Interviewer: The target is a DUF1579 domain-containing protein from Sphingomonas: MSADDVRDLSGAWHGIFNYPHSAPPTDFEATINDSAGALVGSITEVDPITGETLTATLDGGRTGTRVHFTKYYEADDENFDTVFYEGQVAEDGLEIHGRWNIPGAWSGSFIMIRAKGAEATIEAGIAQTVR

The starting antibody Fv, with heavy (HC) and light (LC) chains each numbered sequentially, is: VH: QVQLVQSGAEVKKPGSSVKVSCKASGYTFYYNHIHWVRQAPGQGLEWIGYIGFYGGYTEYNQKFKDKATITADESTNTAYMELSSLRSEDTAVYYCARPGNLSNYWGQGTLVTVSS VL: DIQMTQSPSTLSASVGDRVTITCSASSSVKFLHWYQQKPGKAPKLLIYTASTLQSGVPARFSGSGSGTEFTLTISSLQPDDFATYYCHQSYETPYTFGQGTKVEVK

A model of the two together, with the target as the first chain:
């Protein structure tokens, strides 16, 4: 597998995003399809106020280790806005770290992680390499 | 129909204080934050700070941390900014805003005039 | 603090002209926005994150740039476009605005 294959972001990701202060982070689950750096996908998270599931779509791009995507909440109300994410993929391809932004408003940090891929497969010694 | 309505213009003496209100309607206050921005006569825009209700957080431009105090009352969906120890250079229009890319809302502005 | 410097400070133009306003940041910013303000009115967001038009903003407005250098372009100036324009970064506190560019009738 090439280094570019390790950086293919397709798959399931667990993430958190932080608010700019002491509020608890919000967990989210993302599923990404990465077609040669073109990103599309879906996100689910739990609304910390109501406990209801929120769903969103994402689209964006990856160039080398640089990743950016925009999250669009499916709810059509004034409480939820489009969120810009920009980050870097870690060398092992298992983590994305960066910042989120709502224009003119505020920003914070995020991290996304996924289960080990080719490296986890190699370390386990019994798993097949998957793509 | 999100709307931010600010309190009316104020004329103040040097050394006094003023409290500007910003009442929000049309959204759940807990999901959002209110920024304060000032504009002195003939001048540009200057960010003062904001209050975010989830987690109860304020953050200030260091320039204003001893001048401005930002608070909120969740029960009335109202944010406040108090300016203390007013001087003539504090004369400005003060805006509250709820930023966003799908929608971006600003109050109408509150003129605070500080004169002898 | 990230300083935002706009050029020019004032620009005289006629309806139909192509107008270009630049914004330089003192260090790299990831989140750069453009606002329009008319006298006696609150600012109005035009473009967010350098190049994305806010809903309802006419297509004659466009933005470009990254890092420290950003540009707002009005491809064919209309009467409604005479106003003051501000760039704004929301990358690093304190959030800052450029000093503004007034676009006025020639």
């Amino acid at each position: 597998m090439s280094a570019d294959d390790v950086r293919d972001l397709s798959g399931a990701w667990h993430g958190i995003f932080n608010y700019p202060h002491s509020a608890p982070p919000t967990d989210f689950e993302a599923t990404i399809n990465d077609s040669a750096g073109a990103l599309v996908g879906s996100i689910t998270e739990v609304d910390p106020i109501t406990g209801e599931t929120l769903t969103a779509t994402l689209d964006g791009g990856r160039t080398g280790t640089r990743v950016h995507f925009t999250k669009y909440y499916e709810a059509d109300d004034e409480n939820f806005d489009t969120v810009f994410y920009e980050g870097q993929v870690a060398e092992d391809g298992l983590e994305i770290h960066g910042r989120w932004n709502i224009p003119g408003a505020w920003s914070g940090s995020f991290i996304m992680i996924r289960a080990k891929g080719a490296e986890a497969t190699i370390e386990a010694g019994i798993a097949q390499t998957v793509r | 129909q999100v709307q931010l309505v600010q309190s009316g213009a104020e004329v103040k003496k040097p050394g006094s204080s003023v409290k500007v209100s910003c009442k929000a309607s049309g959204y759940t206050f807990y999901y959002n934050h209110i920024h304060w921005v000032r504009q002195a006569p003939g001048q540009g825009l200057e960010w003062i700070g904001y209050i975010g209700f989830y987690g109860g957080y304020t953050e200030y431009n260091q320039k204003f941390k001893d001048k401005a105090t930002i608070t909120a009352d969740e029960s009335t969906n109202t944010a406040y900014m108090e300016l203390s120890s007013l001087r003539s250079e504090d004369t400005a229009v003060y805006y509250c805003a709820r930023p966003g890319n799908l929608s971006n809302y600003w109050g109408q502005g509150t003129l605070v005039t500080v004169s002898s | 603090d990230i300083q935002m410097t706009q050029s020019p400070s004032t620009l005289s133009a006629s309806v139909g002209d192509r107008v270009t306003i630049t914004c330089s940041a003192s260090s790299s910013v990831k989140f750069l926005h453009w606002y329009q303000q008319k006298p006696g009115k609150a600012p109005k967001l035009l473009i967010y994150t350098a190049s994305t038009l806010q809903s309802g903003v006419p297509a004659r407005f466009s933005g470009s740039g990254s890092g420290t250098e950003f540009t707002l372009t009005i491809s064919s100036l209309q009467p409604d476009d005479f106003a003051t324009y501000y760039c704004h970064q929301s990358y690093e506190t304190p959030y800052t605005f450029g000093q503004g560019t007034k676009v006025e009738v020639k």

Designer: All structures and binding effects here are computed rather than measured, so they may be mistaken.

Interviewer: What happens with G to I at HC position 55 and Y to R at LC position 95?

Designer: This mutant ranks far worse than the start. HC G55 only grazes target H21 and A23, as LC Y95 does target A105, W106 and S107. The mutant cannot be placed reliably on the target, and those faint contacts don't explain why.

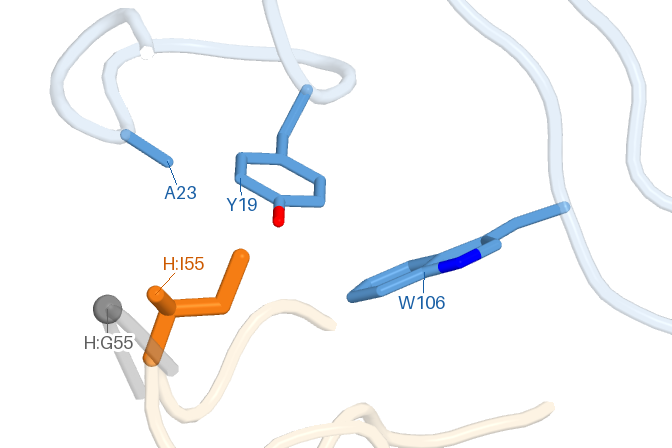
G to I at HC position 55, with the old residue gray, the new one orange, and target Y19, A23 and W106 blue. In every panel, a dashed line is a polar contact in that particular model; some don't hold up in repeat predictions, and the text doesn't count them.

Interviewer: And T to R at HC position 28, with R to G at HC position 98?

Designer: The pair is predicted to be very damaging. HC T28 makes a backbone hydrogen bond to target N79, while HC R98 bonds to the backbone of target E78 and forms a salt bridge with target D81. No convincing complex emerges afterward. Removing a positive charge from this acidic loop is a plausible cause, though neither substitution is isolated.

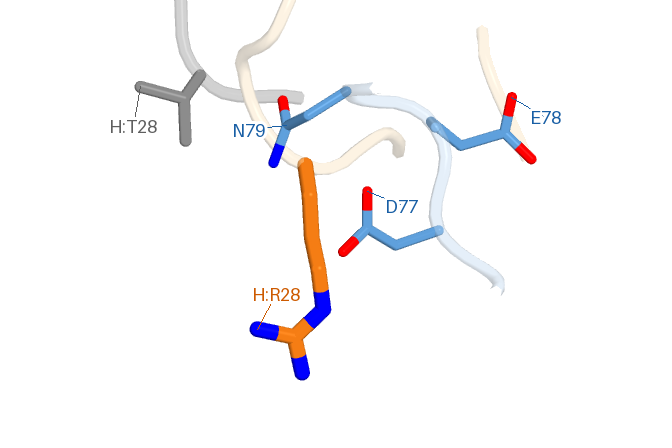
T to R at HC position 28, overlaid on the earlier pose beside target D77, E78 and N79.

Interviewer: What about R to K at HC position 98 and N to T at HC position 101?

Designer: They are predicted to be tolerated, without gain. HC K98 loses the salt bridge and merely brushes target E78. HC T101 gives up a bond to the backbone of target T82, but adds one to target D81 and packs against target P103. These changes may offset each other.

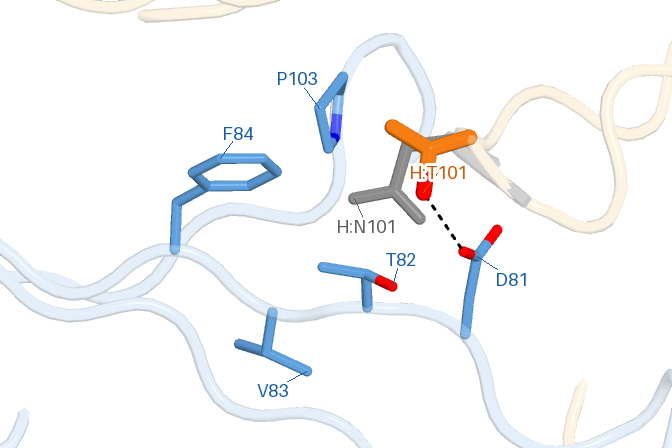
N to T at HC position 101, with target D81, T82, F84 and P103.

Interviewer: How does H to P at HC position 33 fare?

Designer: It is expected to help, and becomes the running best. The histidine rests against target W106, whereas proline meets both target A105 and W106. A compact nonpolar ring probably suits this hydrophobic patch, although HC Y54 loses contact with target P48.

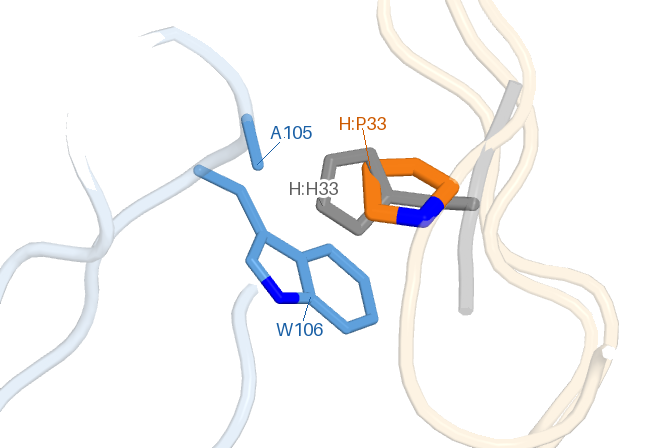
H to P at HC position 33, beside target A105 and W106.

Interviewer: On that background, what does L to N at HC position 102 do?

Designer: It ranks about the same and isn't kept. Asparagine preserves leucine's packing and backbone bond with target D81, and adds hydrogen bonds to target D81 and T82. These may only repay the cost of taking polar groups out of water.

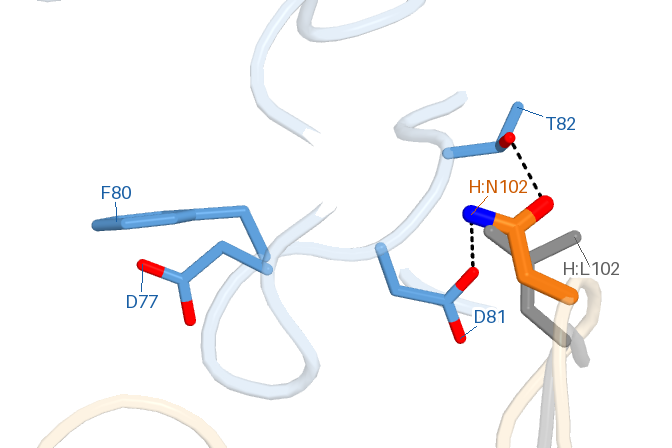
L to N at HC position 102, with target D77, F80, D81 and T82.

Interviewer: And E to T at HC position 59, with P to V at HC position 99?

Designer: That is expected to hurt. HC position 59 goes from no lasting contact to skimming target H21. HC P99 lies against target G104 and A105, but valine retains only the glycine contact. The poorer fit there may matter, though the two effects can't be separated.

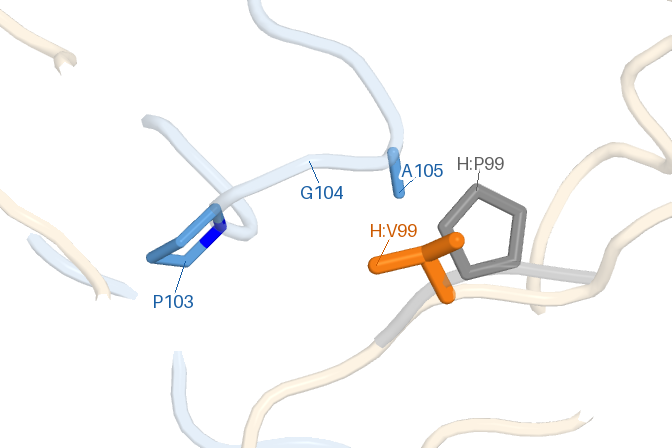
P to V at HC position 99, near target P103, G104 and A105.

Interviewer: What of P to F at HC position 33 and Y to K at LC position 95?

Designer: This mutant ranks far worse than the running best. HC P33 packs against target A105 and W106, which LC Y95 lightly touches, and the mutant has no dependable placement. Added bulk or charge beside this nonpolar patch could be responsible.

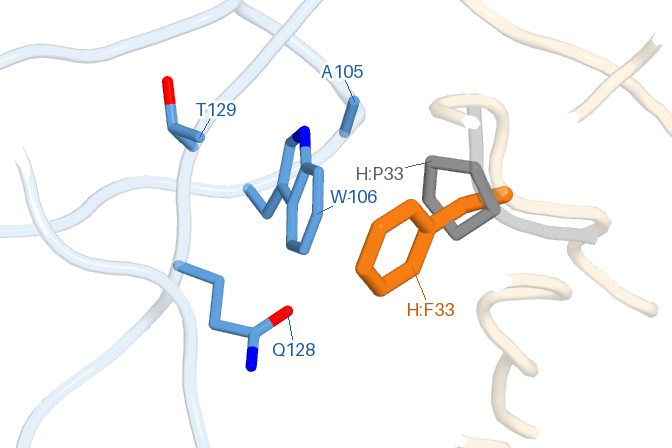
P to F at HC position 33, with target A105, W106, Q128 and T129.

Interviewer: How about Y to F at HC position 50?

Designer: It is predicted to be tolerated, leaving the running best unchanged. The ring still meets target W106 and now also target P20 and H21, so the hydroxyl seems dispensable.

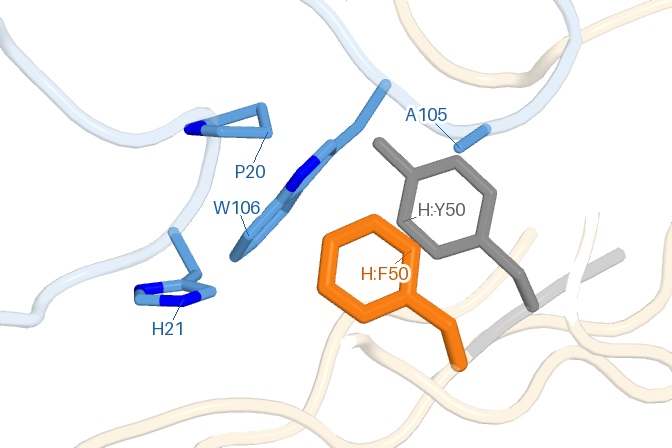
Y to F at HC position 50, among target P20, H21, A105 and W106.

Interviewer: What follows from Y to D at HC position 31 and L to Q at HC position 102?

Designer: Together they are expected to hurt badly. HC Y31 hydrogen-bonds to target D47 and packs against target I49 and F80, while HC L102 contacts target D81. The mutant's arrangement is too uncertain to read. Aspartate might be repelled by target D47, but the glutamine could contribute too.

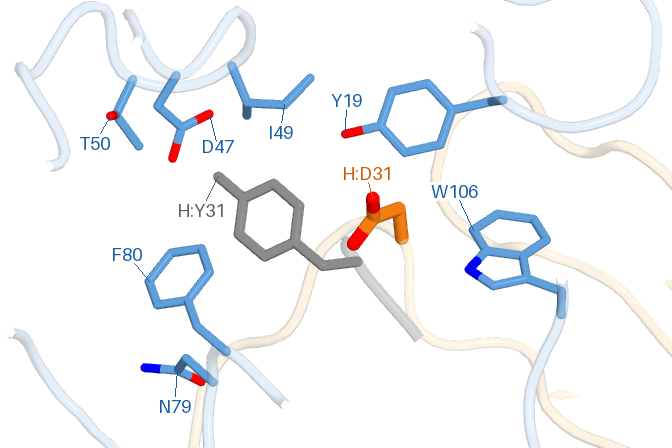
Y to D at HC position 31, overlaid on the earlier pose near target D47, I49, N79 and F80.

Interviewer: And Y to S at HC position 30, with F to N at LC position 31?

Designer: The mutant ranks worse. HC S30 scarcely reaches target I49, where tyrosine packs. LC F31 lies against target F84, N101 and P103, whereas asparagine just hydrogen-bonds to target N101. HC L102 also lets go of target D81. These losses seem to outweigh new contacts elsewhere.

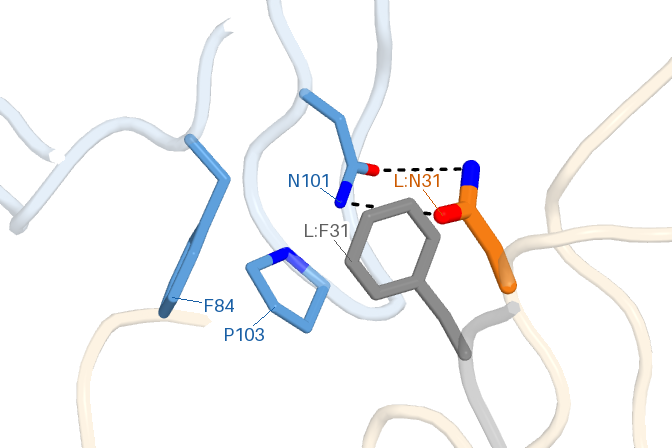
F to N at LC position 31, with target F84, N101 and P103.

Interviewer: What about Y to N at HC position 31 and F to V at LC position 31?

Designer: This is predicted to be damaging. HC N31 loses the bond to target D47 and keeps only glancing contacts, including target F80. LC V31 reaches target N101 but no longer target F84 or P103. Both sites plausibly prefer a broad aromatic ring.

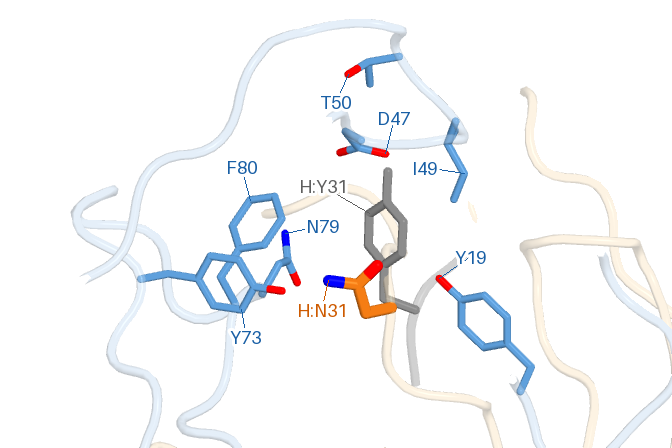
Y to N at HC position 31, near target D47, I49, Y73, N79 and F80.

Interviewer: How does G to K at HC position 100 compare?

Designer: It ranks worse than the running best. Glycine hardly touches target D81 and P103, while lysine packs against target D81 and bonds to the backbone of target E78. HC R98 even gains a salt bridge to target E78. The contacts don't explain this result.

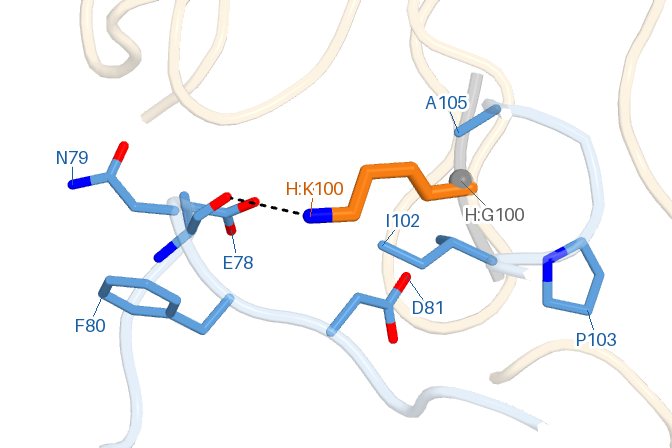
G to K at HC position 100, with target E78, D81 and P103.

Interviewer: And P to D at HC position 99?

Designer: That is predicted to be severely damaging. Aspartate stays against target G104 but trades packing on target A105 for a bond between backbones. HC L102 loses its backbone bond to target D81, and LC S90 its packing on target G104. Proline may shape the loop, and a charge here is probably costly to bury.

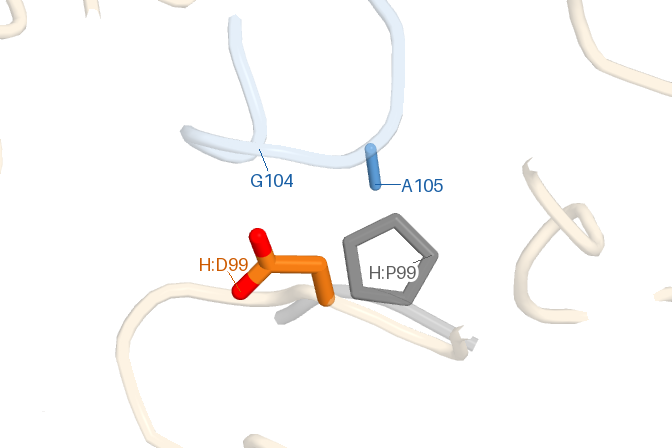
P to D at HC position 99, beside target G104 and A105.

Interviewer: What does P to W at HC position 33 do?

Designer: It is expected to hurt. Tryptophan keeps proline's contacts with target A105 and W106 and extends to target D81 and I102. Since histidine also ranks below proline, compactness or backbone rigidity may matter more here than reach.

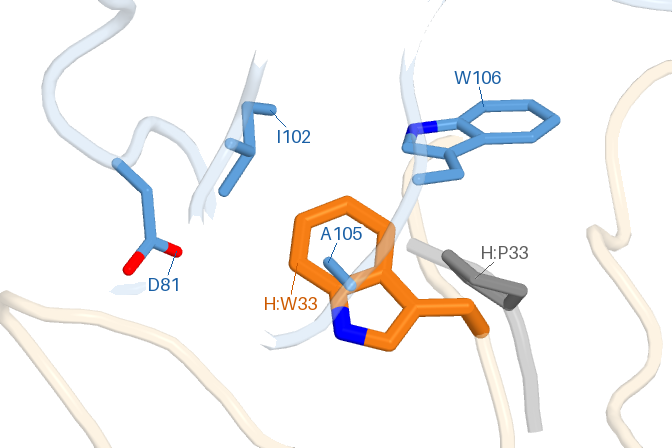
P to W at HC position 33, with target D81, I102, A105 and W106.

Interviewer: How about Y to Q at HC position 54 and Y to R at HC position 57?

Designer: The ranking is about level, so neither is carried forward. HC Q54 abandons tyrosine's packing on target Y19, A23, P24 and I49. HC R57 only skims target P20 through A23, where tyrosine rests on target H21. This edge of the interface appears forgiving.

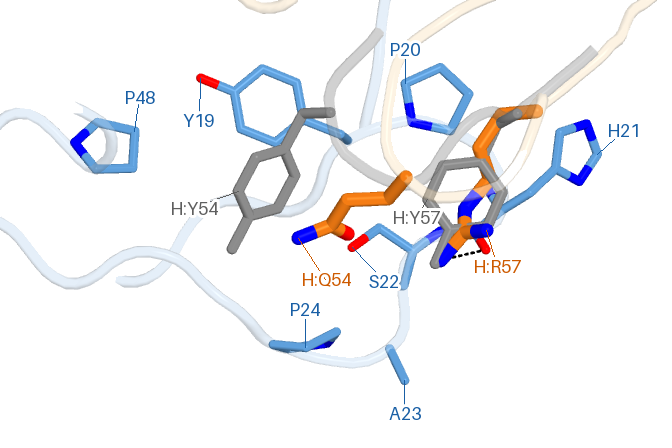
Y to Q at HC position 54 and Y to R at HC position 57, with target Y19 through P24 and P48.

Interviewer: And Y to F at HC position 57, with N to F at HC position 101?

Designer: The combination ranks worse. HC F57 keeps target H21 and adds target A23. HC F101 loses asparagine's bond to the backbone of target T82, gaining a backbone bond to target D81 and packing on target T82, F84 and P103. The ring may be too bulky there, but the contacts give no clear cause.

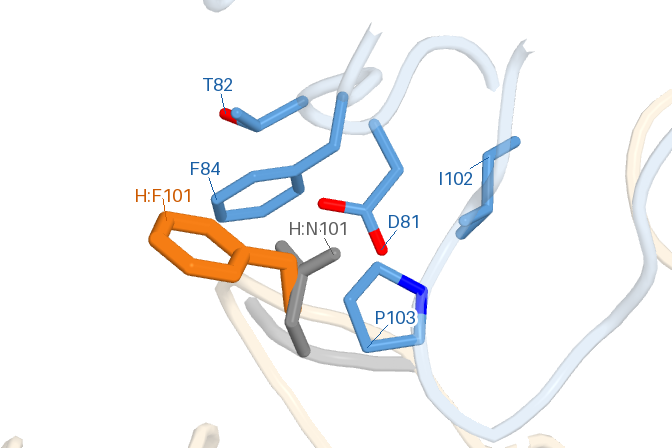
N to F at HC position 101, among target D81, T82, F84 and P103.

Interviewer: What happens with G to P at HC position 52 and S to V at HC position 103?

Designer: The pair is predicted to be advantageous, and both are kept. HC P52 packs against target W106 and HC V103 against target E78, which the old residues only brush. HC N32 also gains packing on target A105, and HC N101 on target T82 and P103. Filling small gaps probably helps, though neither substitution can be credited alone.

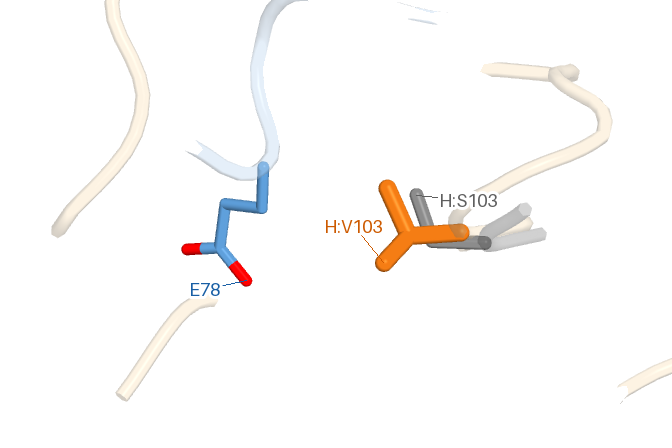
S to V at HC position 103, beside target E78.

Interviewer: Which design is best overall?

Designer: That mutant, whose sequence is: VH: QVQLVQSGAEVKKPGSSVKVSCKASGYTFYYNPIHWVRQAPGQGLEWIGYIPFYGGYTEYNQKFKDKATITADESTNTAYMELSSLRSEDTAVYYCARPGNLVNYWGQGTLVTVSS VL: DIQMTQSPSTLSASVGDRVTITCSASSSVKFLHWYQQKPGKAPKLLIYTASTLQSGVPARFSGSGSGTEFTLTISSLQPDDFATYYCHQSYETPYTFGQGTKVEVK

It carries H to P at position 33, G to P at position 52 and S to V at position 103, all in HC. It ranks far better than the start, with moderate confidence in its modelled interface.

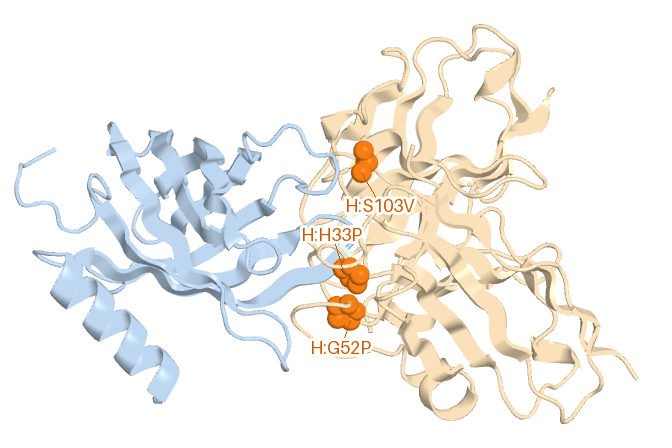
The final complex, with the target pale blue, the binder pale orange and side chains that differ from the start as orange spheres.

Interviewer: What does this target want from a binder?

Designer: The predictions favor compact nonpolar residues against target G104, A105 and W106: proline at HC positions 33 and 99, and perhaps 52, beside tyrosine or phenylalanine at HC position 50. Along the acidic loop at target E78 and D81, they favor keeping arginine or lysine at HC position 98, a small polar residue at HC position 101 and leucine or asparagine at HC position 102, possibly with valine at HC position 103. Paired substitutions suggest retaining the aromatic HC Y30 and Y31 near target I49 and D47, and LC F31 against target F84 and N101.

They argue most directly against tryptophan at HC position 33, aspartate at HC position 99 and lysine at HC position 100. Positive charge at LC position 95 is suspect, though never seen alone. Extra contacts by themselves do not ensure better predicted binding.